# Side-chain swaps in a nanobody against a DUF4224 protein

The target was a DUF4224 domain-containing protein from Gammaproteobacteria: MANSSVLSCEELRTITGYQRAADIERCLVEQGVTVFRGRLGPWTTLDLINKAGGLTPQAQNDNVYDPDTIL

The starting binder was a 120-residue nanobody: QVQLQESGGGLVQAGGSLRLSCAASGSSFTLVEADWDRQAPGKQRELVATIDYSGSTYYADSVKGRFTISRDNAKNTVYLQMNSLKPEDTAVYYCNAQALLSESYVREYWGQGTQVTVSS

Co-folded model of the target and the binder:
């Protein structure tokens, strides 16, 4: 009955901006998204992202400081 | 429930080809990721090929260029096309898959295996 849009590891690389599986998992878990482990990397579903309130690569992770971006 | 059934194994001469099928049956599921593993007598089971939901693939070095994994979502079936077969490819080939059963419920399933024998 229910059929969620699956987001594969490759799609998650695009969405999060991270390349390594551990970083992708951490990004999703820190935003409350349930993550499953596949042999090609982590995956989830659009439904799980929506249940967590969305997923963004940078807006919820402001702890990176870059002094070269002074304006 | 999901059941996986392998087919297409048999005896083939070296240099020949075989196509294995792994048919998934059951109700209310999505095949997310599927693998072919193999186990030769006296050896550990090894991963041969993987295909995920997006169609991304992985192949073991020993089969790269000779084997192709594919999927037909309308039939819930995963294939392994094996070309240029060598006696070293002789093994029992196993299908396994992760299936999404509901919005957040995932399970892994395994087939019983199919024998491939490559004669010299």
């Amino acid at each position: 009955m229910a059929n969620s849009s699956v987001l594969s590891c490759e799609e998650l690389r695009t969405i999060t901006g991270y390349q390594r599986a551990a970083d992708i998992e951490r990004c999703l878990v820190e935003q409350g998204v349930t993550v499953f482990r596949g042999r090609l990397g982590p995956w989830t579903t659009l439904d799980l992202i929506n249940k967590a309130g969305g997923l963004t690569p940078q807006a919820q992770n402001d702890n990176v400081y870059d002094p070269d971006t002074i304006l | 429930q999901v059941q996986l059934q392998e087919s297409g194994g048999g005896l083939v001469q070296a240099g020949g080809s075989l196509r294995l099928s792994c048919a998934a049956s059951g109700s209310s599921f999505t095949l997310v990721e599927a693998d072919w593993d193999r186990q030769a007598p006296g050896k550990q089971r090894e991963l041969v090929a993987t295909i995920d939901y997006s169609g991304s693939t992985y192949y073991a070095d020993s089969v790269k260029g000779r084997f192709t994994i594919s999927r037909d979502n309308a039939k819930n079936t995963v294939y392994l096309q094996m070309n240029s077969l060598k006696p070293e490819d002789t093994a029992v080939y196993y299908c396994n898959a992760q299936a999404l059963l509901s919005e957040s419920y995932v399970r892994e399933y395994w087939g019983q295996g199919t024998q491939v024998t490559v004669s010299s």

Residues are numbered sequentially along each chain, without an antibody numbering scheme. The site on the target took in strand residues Phe36, Arg37, Gly38 and Trp43, loop residues including Val6, Ser8, Arg39 and Leu40, and helical Leu48 and Lys51. All three of the binder's complementarity-determining regions (CDRs) touched it, as did part of the framework.

Every structure and binding effect described here was predicted by computation, not measured. Each mutant was compared with the parent sequence, meaning the best design up to that point.

## Thr30Tyr, Tyr53Trp and Leu100Val

Together, these swaps were predicted to be very harmful. In the parent sequence, Thr30 of CDR1 hydrogen-bonded to target Asn3, Tyr53 of CDR2 rested on target Val6, and Leu100 of CDR3 grazed the patch around target Trp43. The mutant could not be placed reliably on the target, and no single swap could be blamed. All three were dropped.

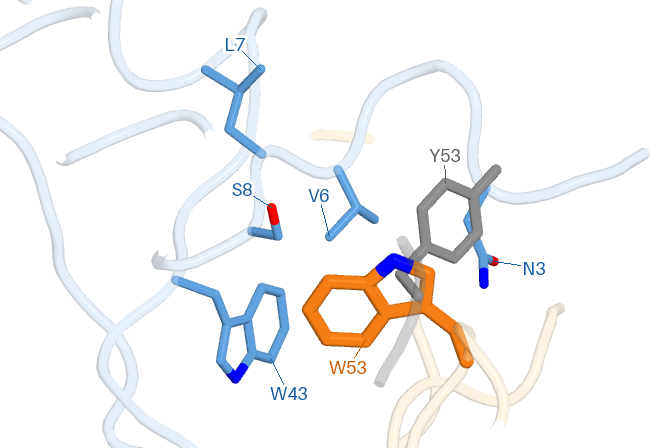
Tyr53Trp near target Asn3, Val6 and Trp43, with the old side chain gray, the new one orange and target residues blue. Here and below, any dashes link polar atoms that lie close in one sampled model; the text counts only contacts that most of the models share.

## Asp52Gln

This CDR2 swap was computed to be unfavorable and was not kept. Glutamine lay against target Leu40 as aspartate had, but binder Thr30 lost its hydrogen bond to target Asn3, and binder Glu103 its salt bridge to target Lys51. The longer, neutral side chain may have disturbed how the binder sat.

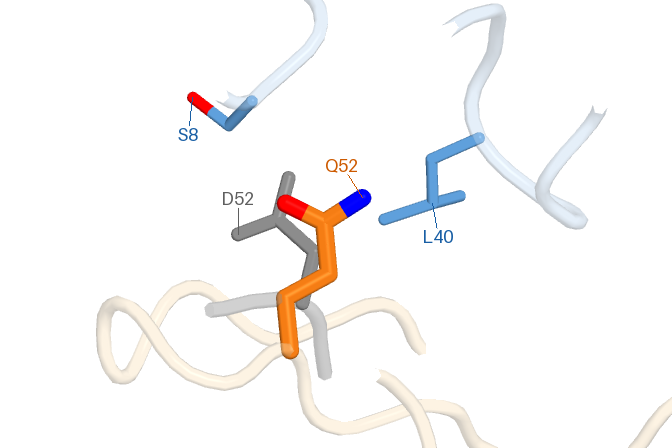
Asp52Gln with target Ser8 and Leu40.

## Thr30Ser

The Thr30Ser mutant was predicted to bind more weakly. Serine retained the hydroxyl group that in threonine could bond to target Asn3, yet no dependable binding geometry emerged. Threonine's methyl group may have helped orient that hydroxyl or shape CDR1. Thr30 stayed.

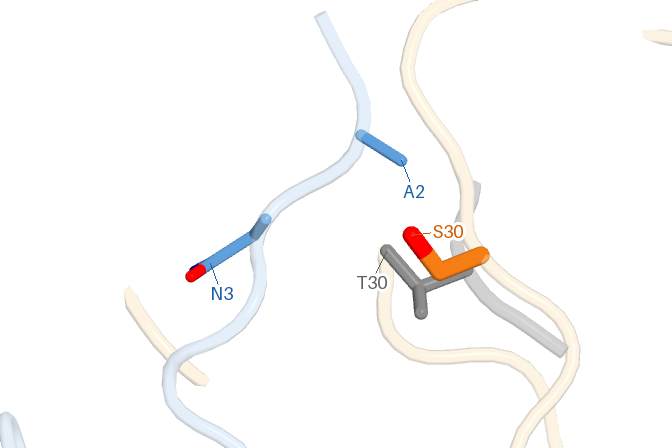
Thr30Ser beside target Ala2 and Asn3.

## Val32Ile

The predicted effect of Val32Ile, in CDR1, was positive. Both side chains packed against target Val6 and Trp43, and isoleucine's extra carbon probably filled this hydrophobic patch better. Binder Glu33 also gained a hydrogen bond to the backbone of target Leu40, and binder Leu100 settled onto target Trp43. The mutant became the parent sequence.

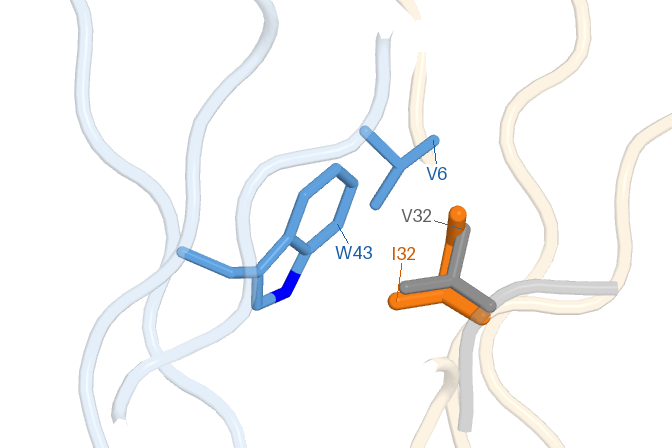
Val32Ile with target Val6 and Trp43.

## Glu33Trp

Glu33Trp was predicted to be harmless, though no improvement. Tryptophan preserved this CDR1 position's contact with target Gly38 and Arg39 but gave up glutamate's hydrogen bonds to the target backbone at Arg39 and Leu40. Elsewhere in the binder, Thr50 gained contact with target Arg39, while Asp37 lost its salt bridge to that arginine and Ser54 its hydrogen bond to target Ser8. Packing may have offset the polar losses. Glu33 was retained.

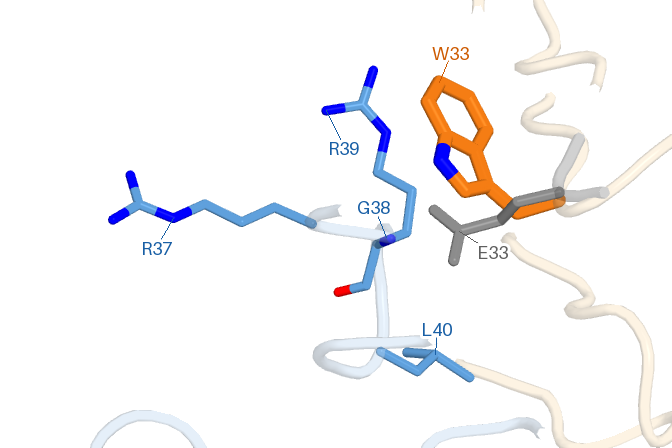
Glu33Trp alongside target Arg37, Gly38, Arg39 and Leu40.

## Tyr53Asp

Tyr53Asp was predicted to weaken binding severely and was discarded. The CDR2 tyrosine had covered target Asn3 and Val6 and hydrogen-bonded to the Asn3 backbone. With aspartate, the binder's placement became uncertain. A short, charged side chain was probably a poor substitute for a broad ring against nonpolar valine.

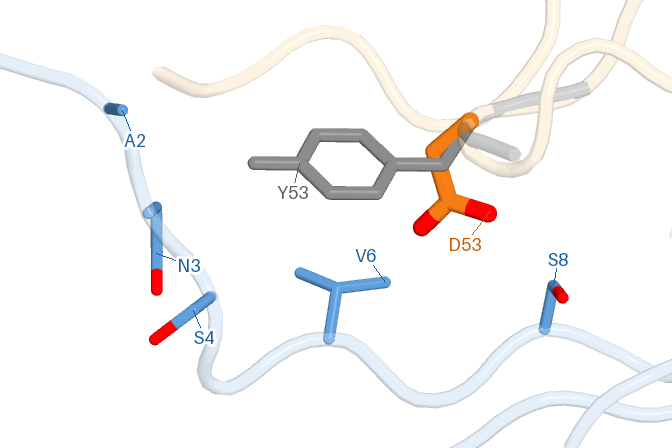
Tyr53Asp, laid onto the earlier design's pose, near target Asn3, Val6 and Ser8.

## Ser54Thr

This CDR2 swap was computed to be highly unfavorable, so Ser54 remained. Serine had hydrogen-bonded to target Ser8. Threonine could in principle have done likewise, but the mutant yielded no trustworthy complex. The contacts did not explain so large an effect.

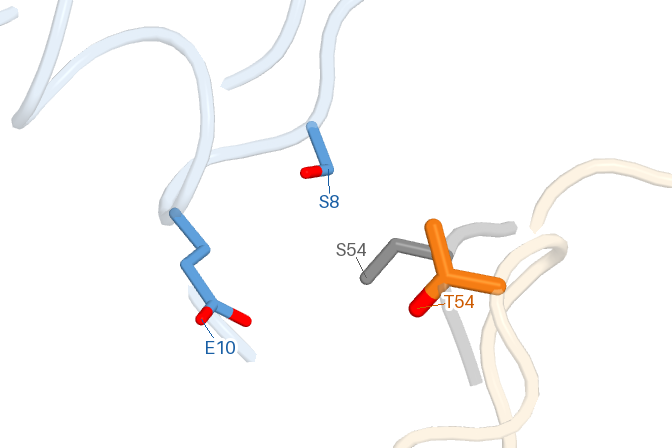
Ser54Thr near target Ser8 and Glu10.

## Asp52Glu

The Asp52Glu mutant was predicted to bind far more weakly and was set aside. Aspartate had lain against target Leu40, whereas glutamate left the binder without a well-defined position. Since glutamate preserved the charge and glutamine had also fared poorly, their shared extra length was a plausible cause.

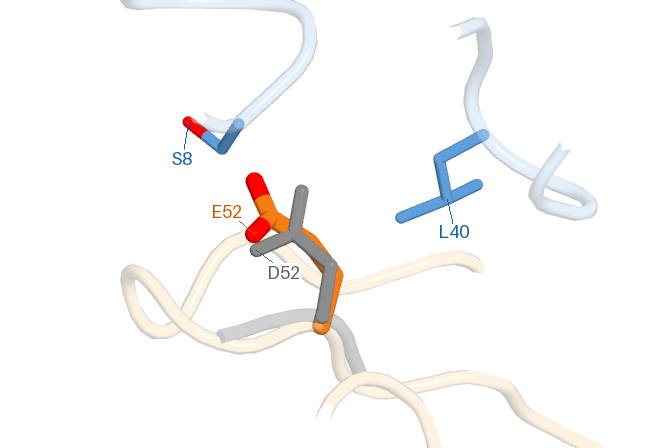
Asp52Glu with target Ser8 and Leu40.

## Thr50Ile

Thr50Ile, in CDR2, was predicted to strengthen binding. Threonine had packed against target Leu40, and isoleucine reached both Leu40 and Arg39. Exchanging a hydroxyl for more hydrocarbon likely suited the leucine and the aliphatic stem of the arginine. Ile50 joined Ile32 in the parent sequence.

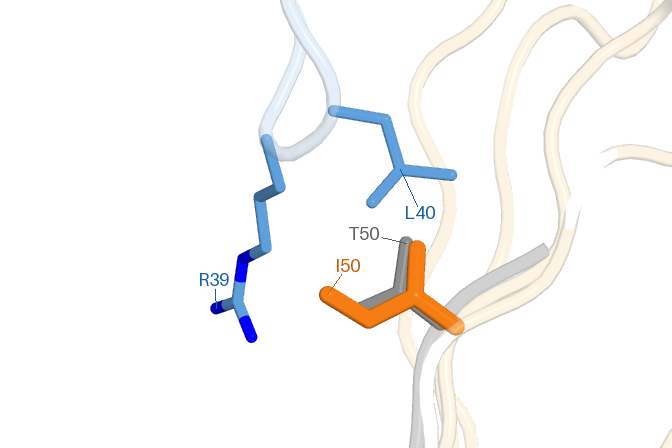
Thr50Ile with target Arg39 and Leu40.

## Val106Met

The predicted effect of this CDR3 swap was strongly negative. Methionine touched target Phe36 and Trp43 just as valine had. Binder Leu100 gained contact with target Phe36, but binder Gln98 no longer packed on target Trp43. A long, flexible chain may have fitted these rings less well than compact valine, which was kept.

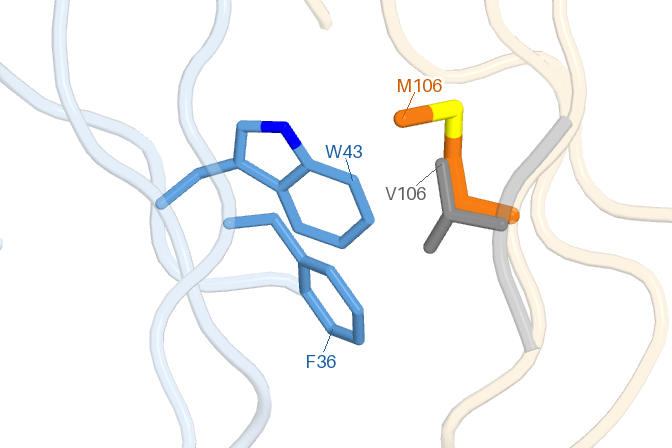
Val106Met against target Phe36 and Trp43.

## Asp35Trp, Tyr58Trp and Ser104Trp

This triple swap was predicted to be helpful. In CDR1, Trp35 lay against target Arg39 in place of aspartate's salt bridge, and the bridge from framework Asp37 to that arginine also disappeared. An indole ring can offer arginine a broad surface and cation–π attraction, which may have compensated. Trp58 in CDR2 only brushed target Leu40, and Trp104 in CDR3 only brushed target Phe36, much like their predecessors. Binder Glu103 gained packing against target Lys51. This mutant alone could not apportion the credit, and all three tryptophans entered the parent sequence.

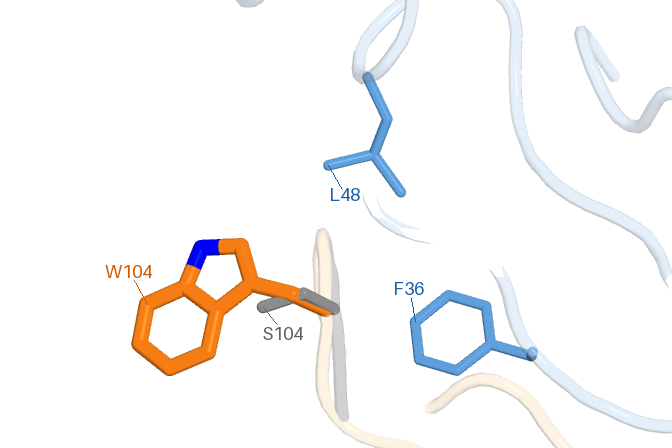
Ser104Trp near target Phe36 and Leu48.

## Ser54Leu

Ser54Leu was computed to be neutral and was not adopted. By this stage the CDR2 serine made only a glancing contact with target Ser8. Leucine reached target Glu10 and Glu11, but nonpolar contact with acidic residues presumably offered little. Its tolerance here argued against bulk alone as the reason for threonine's earlier result, although the parent sequence had since changed.

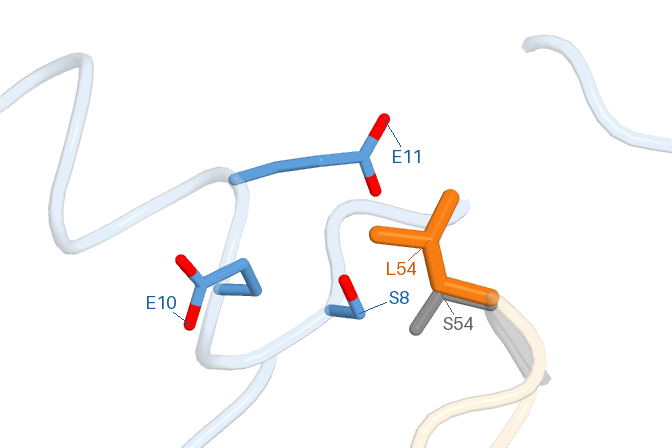
Ser54Leu with target Ser8, Glu10 and Glu11.

## Ile50Arg, Asp52Ser and Val106Lys

These swaps together were predicted to weaken binding greatly and were rejected. Binder Ile50 and Asp52 had both contacted target Leu40, Ile50 had also met target Arg39, and Val106 had rested on target Phe36 and Trp43. No credible arrangement was found for the mutant. Positive charges at largely nonpolar contacts, one beside the target's arginine, were a likely liability, but the individual effects could not be separated.

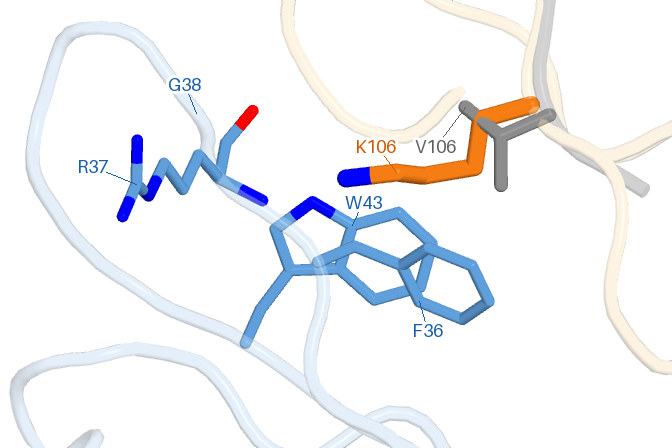
Val106Lys, laid onto the earlier design's pose, near target Phe36, Arg37 and Trp43.

## Trp35Asp

Restoring the original CDR1 aspartate was predicted to be very harmful. Whereas tryptophan had packed against target Arg39, aspartate made no consistent target contact and did not recover its former salt bridge. The binder shifted, and its Gln98 lost packing against target Trp43. This isolated Trp35 as important in the presence of Trp58 and Trp104, without showing that either of those helped. Trp35 was kept.

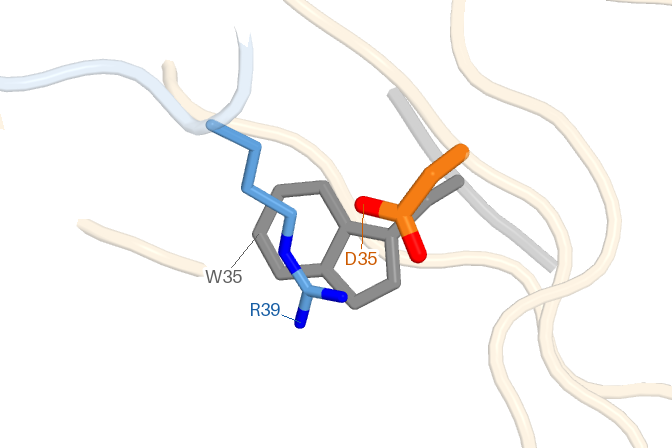
Trp35Asp with target Arg39.

## Val106Lys

On its own, Val106Lys was computed to be strongly unfavorable. Lysine still touched target Phe36 and Trp43, but binder Glu103 lost its packing against target Lys51. Methionine had fared similarly without a charge, suggesting that this CDR3 position needed valine's short, branched shape. Valine again remained.

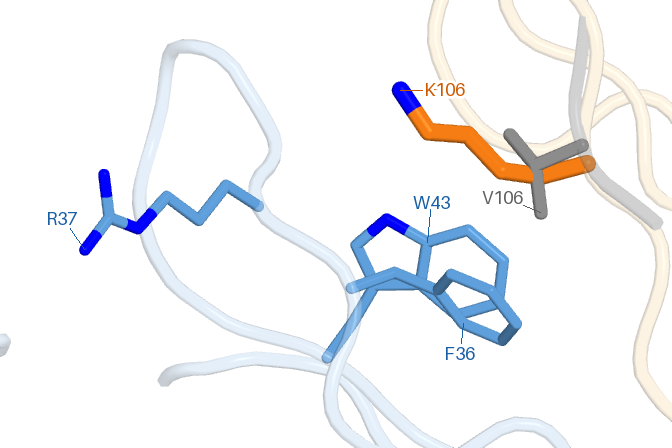
Val106Lys with target Phe36, Arg37 and Trp43.

## Ile50Met, Asp52Ala and Ser54Pro

This CDR2 mutant was predicted to bind much more weakly and was not carried forward. Met50 still met target Arg39 and Leu40, Ala52 still touched target Leu40, and Pro54 skimmed target Ser8. Binder Ser56 even gained a hydrogen bond to target Glu10. These contacts did not account for the decline. Altered loop geometry was possible, but could not be assigned to one swap.

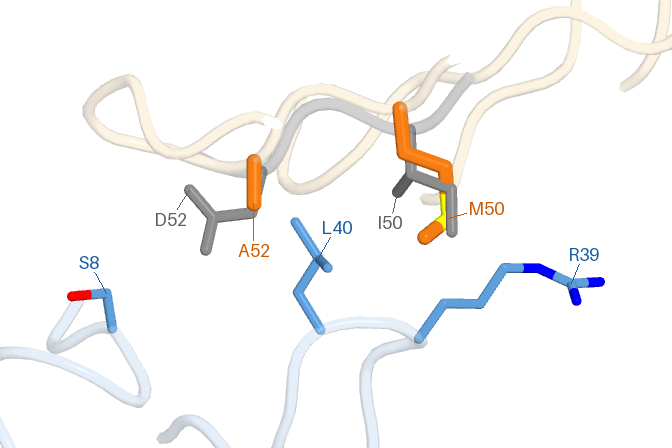
Ile50Met and Asp52Ala near target Ser8, Arg39 and Leu40.

## What the target favored

The best design carried Val32Ile, Asp35Trp, Thr50Ile, Tyr58Trp and Ser104Trp. It was predicted to bind far more tightly than the starting nanobody, with moderate confidence in the modelled interface.

Its sequence was: QVQLQESGGGLVQAGGSLRLSCAASGSSFTLIEAWWDRQAPGKQRELVAIIDYSGSTWYADSVKGRFTISRDNAKNTVYLQMNSLKPEDTAVYYCNAQALLSEWYVREYWGQGTQVTVSS

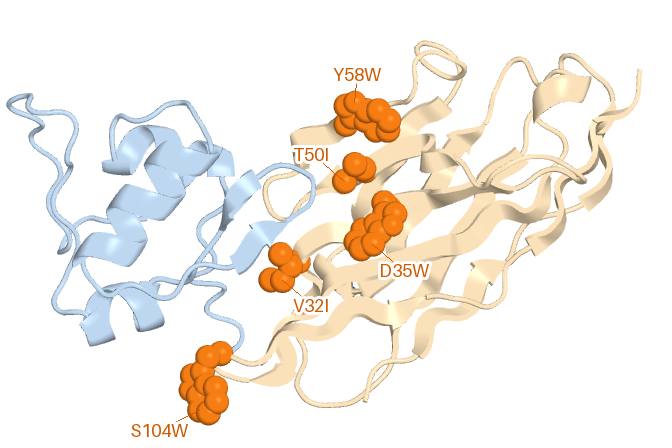
The whole final complex, with the target pale blue, the binder pale orange and side chains that differ from the start as orange spheres.

The predictions favored branched hydrocarbon side chains on the target's nonpolar surfaces: isoleucine at binder position 32 against Val6 and Trp43, isoleucine at 50 against Arg39 and Leu40, and valine at 106 against Phe36 and Trp43. They also favored aromatic rings at binder positions 35 and 53, with tryptophan on target Arg39 and tyrosine on target Val6.

Polar contacts completed the modelled interface. Binder Gln98 hydrogen-bonded to target Trp43 and the Arg37 backbone, while binder Glu103 and Glu108 formed salt bridges with target Lys51 and Arg39, respectively. Binder Glu33 bonded to the target backbone at Arg39 and Leu40, although tryptophan served about as well.

In the binder, the predictions argued against lengthening Asp52 or Val106, replacing Tyr53 or Trp35 with aspartate, trimming Thr30 to serine, and placing threonine at 54. Merely preserving a contact was not enough, and the shape of the side chain appeared to matter as much as its chemical class.